# Minibinder variants against PsbQ-like protein 3

The target was the chloroplastic PsbQ-like protein 3 of Arabidopsis thaliana.

Target sequence: SSSANAADFFNFGAPPPEPERTVELAQEGLRKNAENIKRIKEIMIEKKLWKEGGKELRRSASNMKQDFYLIIQAKPPKDRPLFRSLYSSLFNSITKMDYAARDGDETKVLEYYINIVAILDDIFPRI

Starting minibinder sequence: IWLEDELPSAIFMFSELLDDTAFNLLDAEETDDEEEAERNIERAEEFYEEAQEVFRKIVEVAREMAQ

This is the structural model for those sequences.
């Protein structure tokens, strides 16, 4: 069980990364950042901190994109179009929530948040 | 509304539109159905055109901030 280091780099003898562990970390990260979105909604609506909420929303979403890419690549090719569609739906809704927060439009923020939660509920049983 | 977040929000939207472009092209490559492939290519072209519009807005805002 060798590990990668400078000497092993030249030999290319290091074992490949284990795909299951990488996917498990991505799934955990996706769940963690999905929970962050719930706190961000509270920051925006309860505290009216639209700018701070928007910044944290974009940070959480960017991390989620990285994790979701890894999850999609781990799926059988026949299933990937479904997950790409879910990815697109999720991040389109997050973009709309960000812009609604820029407008201070509480009603739209809540509307897009509800849609985001519904999309996440569809995603998590399938990953 | 506020200028310092305008650029980050537009950049995030630009990234999302490019993801949609790429995903539709991948879906087109992966399907056996010629009609489905053509629909995906058309969607990719539409997303890319929208991404170009957002990019032009990003450049406009960046230039205004530099002044």
């Amino acid at each position: 069980s060798s590990s990668a280091n400078a000497a092993d780099f030249f030999n290319f003898g290091a074992p490949p990364p284990e795909p299951e562990r990488t996917v498990e970390l991505a799934q955990e990260g996706l769940r963690k950042n999905a929970e962050n979105i719930k706190r961000i909604k509270e920051i925006m609506i309860e505290k009216k901190l639209w700018k701070e909420g928007g910044k944290e929303l974009r940070r959480s979403a960017s991390n989620m994109k990285q994790d979701f890419y890894l999850i999609i690549q781990a799926k059988p090719p026949k299933d990937r179009p479904l997950f790409r569609s879910l990815y697109s739906s999720l991040f389109n809704s997050i973009t709309k929530m960000d812009y609604a927060a820029r407008d201070g439009d509480e009603t739209k923020v809540l509307e897009y948040y509800i849609n985001i939660v519904a999309i996440l509920d569809d995603i998590f049983p399938r990953i | 509304i506020w200028l310092e977040d305008e650029l980050p929000s537009a950049i995030f939207m630009f990234s999302e539109l490019l993801d949609d472009t790429a995903f539709n092209l991948l879906d087109a490559e992966e399907t056996d159905d010629e009609e489905e492939a053509e629909r995906n290519i058309e969607r990719a072209e539409e997303f890319y055109e929208e991404a170009q519009e957002v990019f032009r807005k990003i450049v406009e805002v960046a230039r205004e901030m530099a002044q």

All structures and binding effects were computed, not measured, and may be mistaken.

## The first turns of helix 1

On the matter of Glu6Tyr, predicted binding suffered greatly relative to the starting design. The binder's Glu6 had rested against target Arg102. Tyrosine kept that contact, added target Tyr99 and hydrogen-bonded to target Asp103, but binder Trp2 came away from target Trp50, Lys51 and Arg102. That loss may have outweighed the local gains.

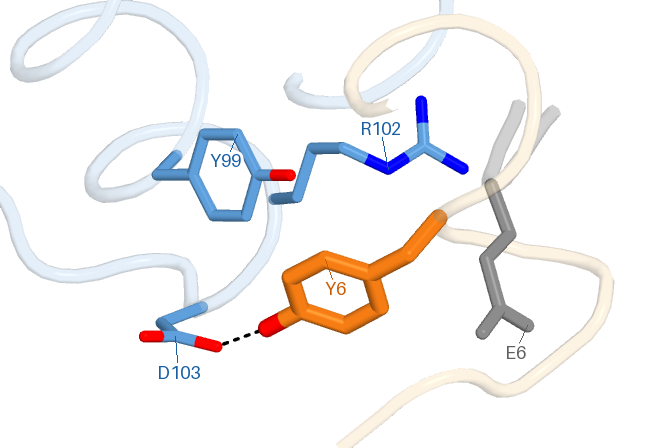
Glu6Tyr, with the old side chain gray, the new one orange and target Tyr99, Arg102 and Asp103 blue. Only one of the repeated predictions is pictured each time, with dashes for its possible hydrogen bonds; the description keeps to bonds found in a majority of the models.

The modelled effect of Asp5Trp on binding was strongly detrimental. Aspartate had formed a salt bridge with target Arg58 and a backbone hydrogen bond to Arg102. Tryptophan gave these up to lie across target Trp50, Lys51, Gly54, Ala101 and Arg102, and binder Trp2 again lost its contacts. The broader surface apparently did not compensate, and the starting design remained the running best.

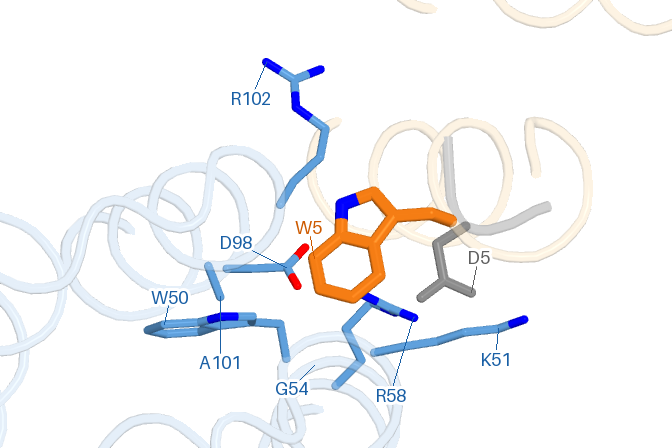
Asp5Trp among target Trp50, Lys51, Gly54, Arg58 and Arg102.

## The middle of helix 1 and the N-terminal tip

When Trp2Asp, Met13His and Glu16Asn were introduced together, predicted binding improved. Binder Asp2 traded aromatic packing for a salt bridge with target Lys51. Histidine kept methionine's contacts with target Thr95 and Tyr99 and added a hydrogen bond to the latter. Where glutamate had only leaned on target Phe91 and Asn92, asparagine hydrogen-bonded to target Lys65, Thr95 and the Phe91 backbone. An amide can both donate and accept hydrogen bonds, but no single replacement could be credited. All three were carried forward.

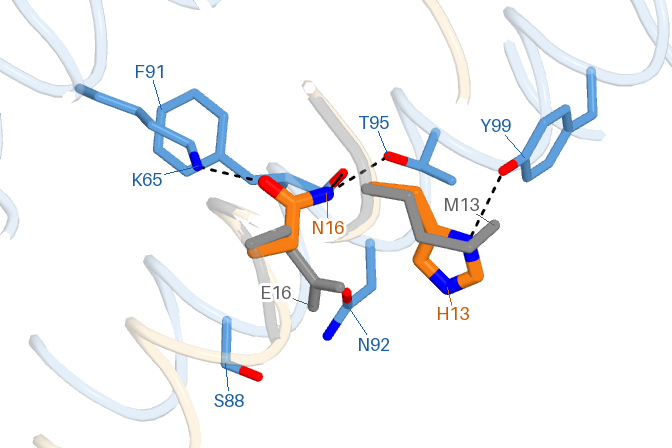
Glu16Asn and Met13His with target Lys65, Phe91, Asn92, Thr95 and Tyr99.

Computed affinity following Asp20Ala, with the running best as reference, was maintained. Alanine lost the hydrogen bonds to target Ser88 and Asn92 and only grazed Ser88. Either those bonds contributed little, or new salt bridges near the binder's N-terminus offset their loss. Aspartate stayed.

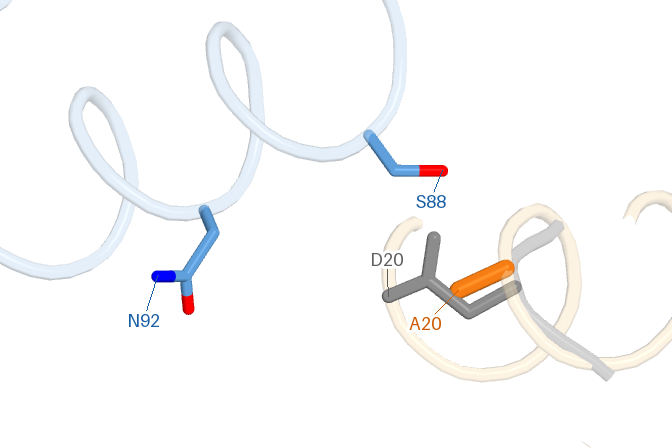
Asp20Ala beside target Ser88 and Asn92.

For Ile1Asp, the prediction read: probably a better binder. Isoleucine had no lasting partner, whereas aspartate paired with target Lys51, taking that salt bridge over from binder Asp2 and Asp5. Further along, binder Phe12 left target Arg58 and met Phe91. Extra negative charge plausibly suited this basic end of the site, and the design became the running best.

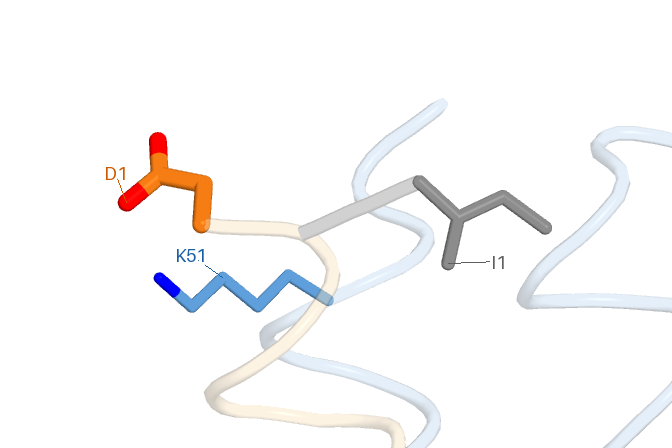
Ile1Asp near target Lys51, with the old binder laid onto the new pose.

## Along helix 1, between target Arg84 and Arg102

With Ser15Tyr and Glu30Met in the binder, expected affinity fell. Serine's hydrogen bond to target Lys65 gave way to a glancing contact. At the far end of the helix, methionine lay against target Pro77, Lys78 and Pro81 but could not reproduce glutamate's salt bridge with Arg84. Either polar loss could have been responsible, and neither replacement was kept.

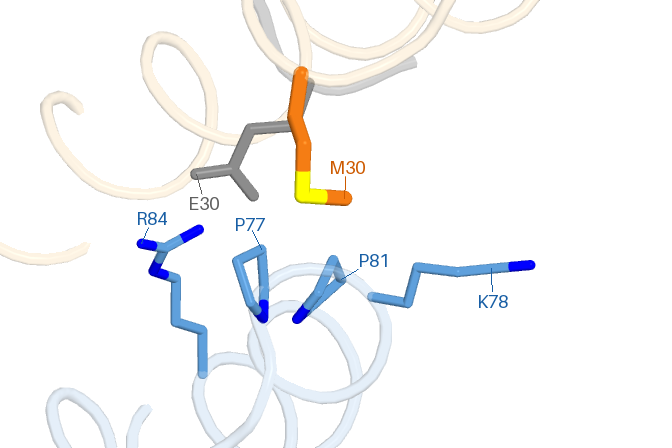
Glu30Met with target Pro77, Lys78, Pro81 and Arg84.

As for Glu6Tyr, now made in the current running best, predicted binding was essentially unaffected. Tyrosine rested on target Arg102 much as glutamate had, and was not adopted. This binder had no Trp2 to dislodge, which may explain why the same replacement had cost so much more in the starting design.

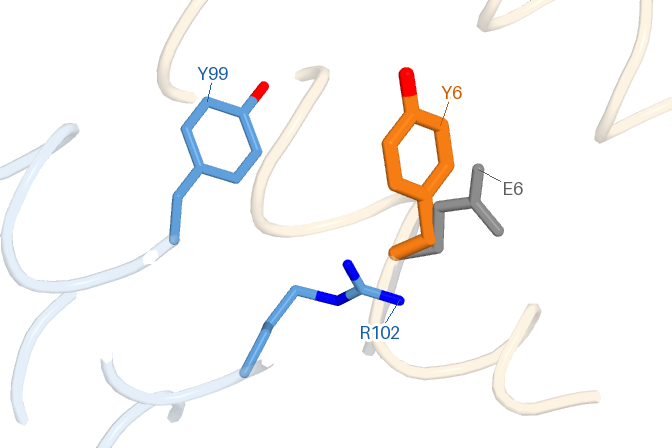
Glu6Tyr beside target Tyr99 and Arg102.

The combined effect of Ser9His, Asp19Val and Leu26Asp on modelled binding was detrimental. Histidine preserved serine's hydrogen bonds to target Arg58 and Asp98 while pressing more bulk against Asp98 and Arg102. Valine forfeited the salt bridge with target Lys65 and the hydrogen bond to Tyr87, while binder Asp26 gained a salt bridge with target Arg84. Crowding at position 9 or the polar losses at 19 may have been the cost, and the set was dropped.

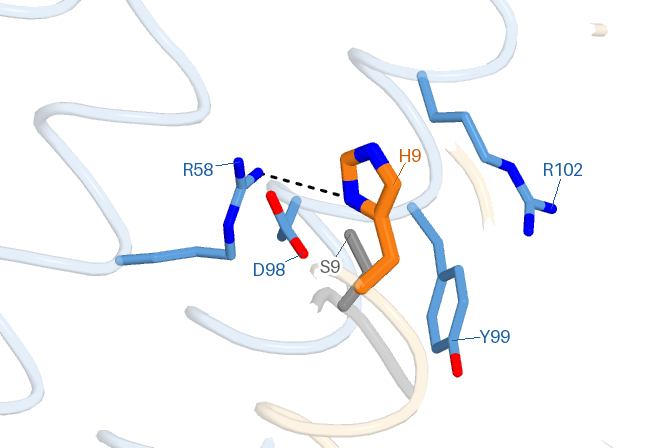
Ser9His among target Arg58, Asp98, Tyr99 and Arg102.

When Leu26Glu was introduced alone, predicted binding held steady. Leucine's packing against target Arg84 became a salt bridge. That arginine was already paired with binder Asp27 and Glu30, so another acid perhaps had little to add. Leucine was retained.

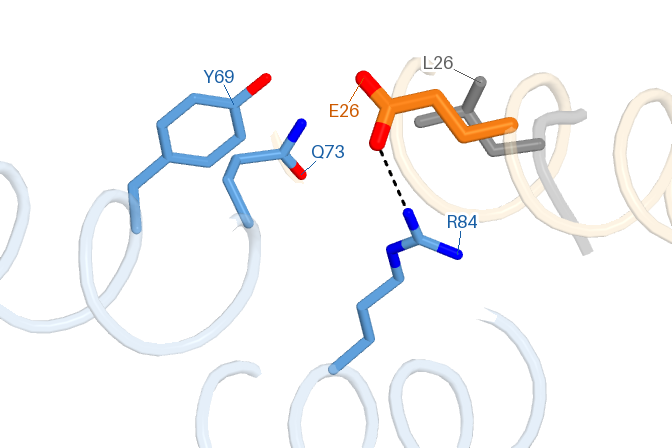
Leu26Glu with target Tyr69, Gln73 and Arg84.

Following Glu6Asp and Phe23Ala, computed affinity decreased against the running best. The shorter acid formed a salt bridge with target Arg102. Alanine still touched target Arg84 but no longer reached Tyr87, on which the phenyl ring had rested. Lost aromatic packing was a plausible cause, although contacts also shifted elsewhere and neither replacement was tested alone. Both were discarded.

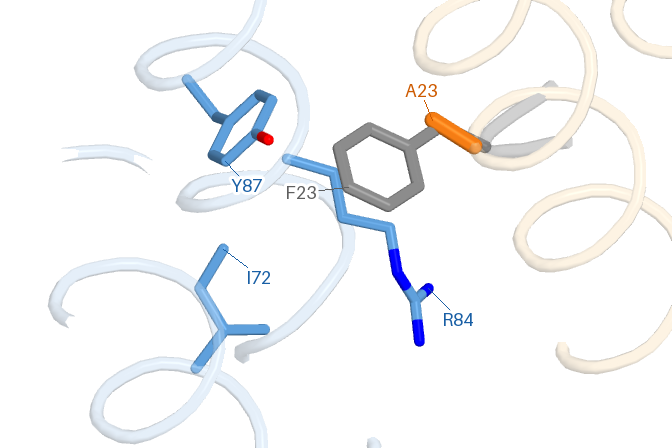
Phe23Ala with target Ile72, Arg84 and Tyr87.

## The basic patch around target Lys51, Lys55 and Arg58

The prediction for Pro8Glu with Ala10Leu was probably a better binder. Proline had simply rested on target Arg58, whereas glutamate kept that contact and formed salt bridges with both Arg58 and Lys55. Binder Asp5 also paired with target Lys55. Leucine, like alanine before it, hardly reached target Tyr99. The contacts pointed to glutamate, and removing a proline may also have steadied the helix, but the two replacements were not separated. Both entered the running best.

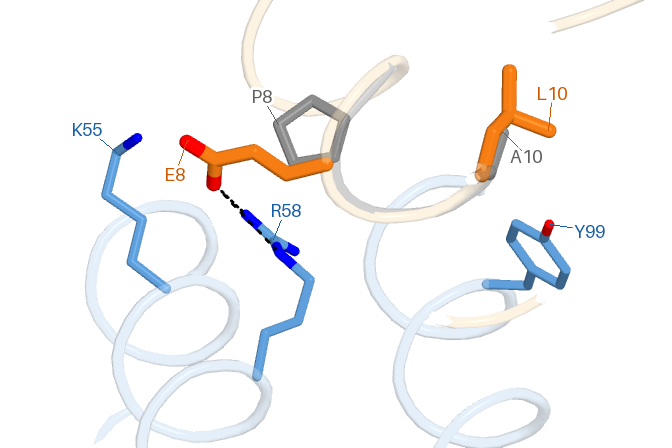
Pro8Glu and Ala10Leu with target Lys55, Arg58 and Tyr99.

When Asp2Trp and Ser15Tyr were put into the binder, expected affinity held. Tryptophan settled on target Arg102, which aspartate had only brushed, and tyrosine again lost serine's hydrogen bond to target Lys65. This hinted that Glu30Met had been the costlier partner of Ser15Tyr earlier, although tryptophan could have masked a penalty here. The running best was unchanged.

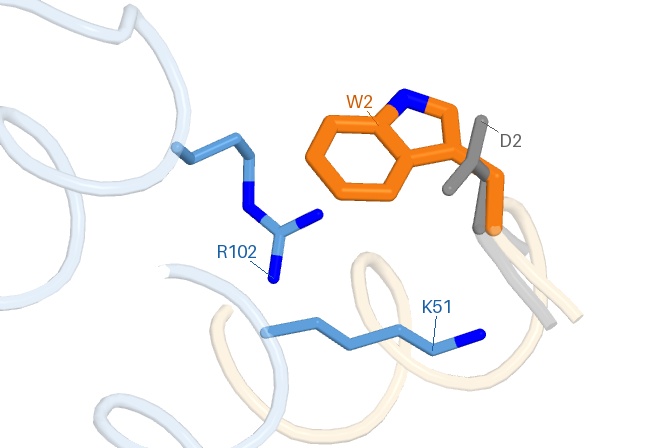
Asp2Trp near target Lys51 and Arg102.

## Helix 2 and the binding face of helix 1

In the case of Val61Thr, predicted binding was about the same. The position lay on the binder's second helix, and neither side chain made lasting contact with the target, consistent with the neutral result. Valine stayed.

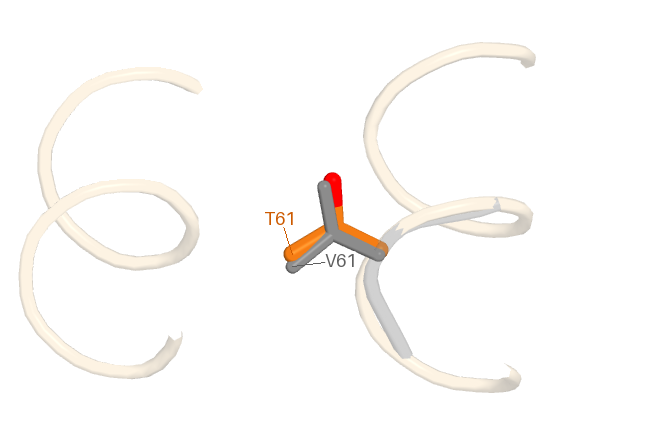
Val61Thr, with no target residue close enough to be drawn.

The effect of Ser9Gln, Asp20Arg and Phe23Arg on modelled binding was severely detrimental. Glutamine hydrogen-bonded to target Asp98 and Arg102 but lost serine's bond to Arg58. Binder Arg20 kept a hydrogen bond to target Ser88 but not Asn92, and binder Arg23 touched target Tyr87 but no longer Arg84. Added positive charge probably sat poorly against this basic surface, though the larger residue at position 9 could also have contributed. None was carried forward.

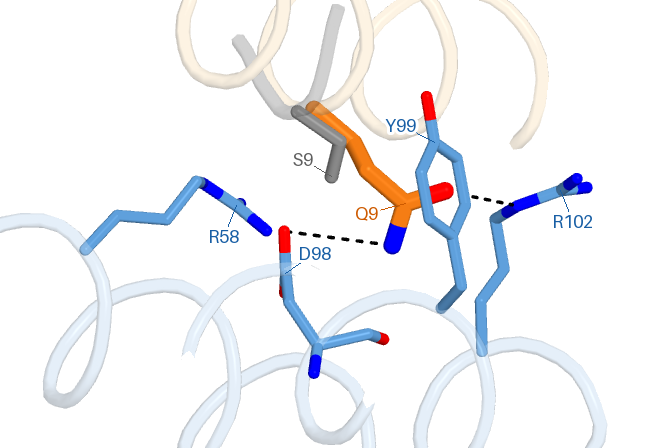
Ser9Gln among target Arg58, Asp98, Tyr99 and Arg102.

When Asn16Ile and Asp19Met were introduced into the running best, predicted binding held steady. Isoleucine exchanged asparagine's hydrogen bonds for packing against target Lys65 and Phe91. Methionine stayed against target Tyr87, without aspartate's hydrogen bond to it or the salt bridge to Lys65. Nonpolar contact seemed able to stand in for this polar network, but the pair was not adopted.

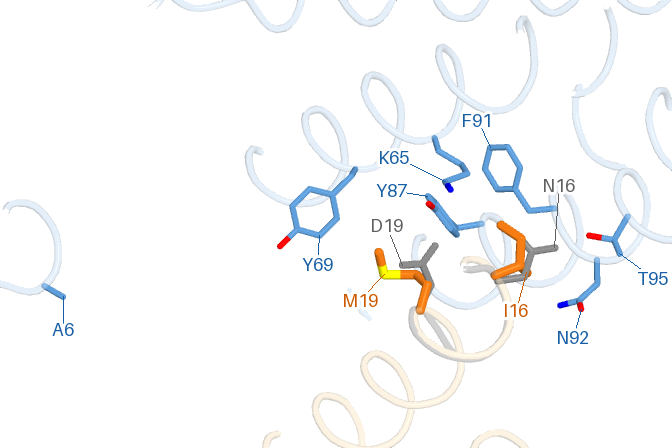
Asn16Ile and Asp19Met with target Lys65, Tyr87, Phe91 and Thr95.

Computed affinity following Asp5Tyr and Asn16Ile was maintained. Tyrosine surrendered the salt bridges with target Lys51, Lys55 and Arg58, instead lying along Lys51, Gly54, Arg58 and Arg102 and hydrogen-bonding to Asp98. Isoleucine again replaced hydrogen bonds with packing on target Lys65 and Phe91. Gains and losses apparently balanced, and the running best stood.

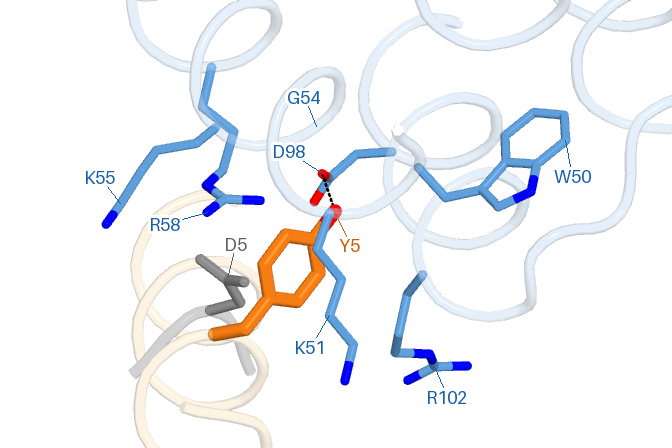
Asp5Tyr among target Lys51, Gly54, Lys55, Arg58, Asp98 and Arg102.

For Glu6Tyr with Asn16Glu, the prediction read: probably a neutral change. Tyrosine preserved the contact with target Arg102. Glutamate at position 16 returned to target Phe91 and Asn92 without asparagine's hydrogen bonds, further suggesting that those bonds were dispensable. Neither replacement was kept.

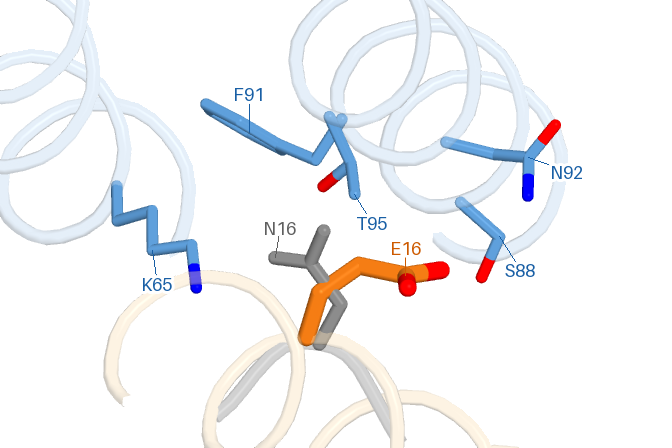
Asn16Glu with target Lys65, Phe91, Asn92 and Thr95.

## The whole interface

The best design overall carried Ile1Asp, Trp2Asp, Pro8Glu, Ala10Leu, Met13His and Glu16Asn, and was predicted to bind far better than the starting design, with a confidently modelled interface.

Final sequence: DDLEDELESLIFHFSNLLDDTAFNLLDAEETDDEEEAERNIERAEEFYEEAQEVFRKIVEVAREMAQ

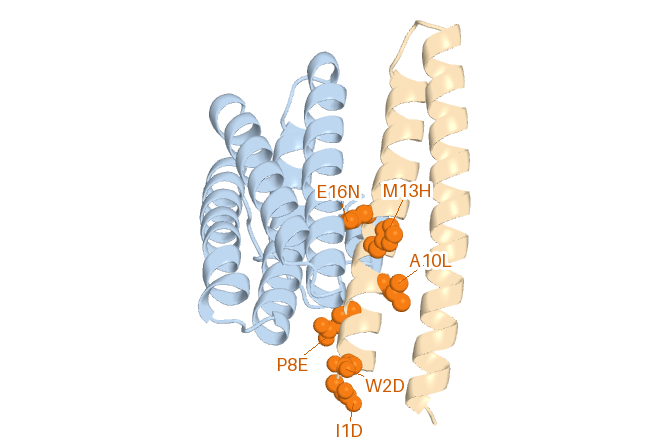
The final complex, with the target pale blue, the binder pale orange and side chains that differ from the start as orange spheres.

The predictions favored a binding helix with acidic ends. Every improved design added an acid near the N-terminus, facing target Lys51, Lys55 and Arg58. Binder Asp5 and Glu8 held those salt bridges in the final model, while Asp1 and Asp2 had no steady partner. At the other end, binder Asp27 and Glu30 paired with target Arg84.

Between the ends, the favored design placed aromatic rings at binder positions 12 and 23, against target Phe91 and Ile94 and against Tyr87 respectively, although Phe12 was never varied. The small, polar binder Ser9 linked target Arg58 and Asp98, and binder His13 hydrogen-bonded to target Tyr99. Binder positions 16, 19, 20 and 26 each accepted a polar or a nonpolar side chain in at least one design.

The predictions disfavored large aromatics at binder positions 5 and 6 while Trp2 was present. On evidence from combined replacements only, they also argued against enlarging the binder's Ser9, removing its Phe23 ring or Glu30 charge, and placing arginines at positions 20 and 23.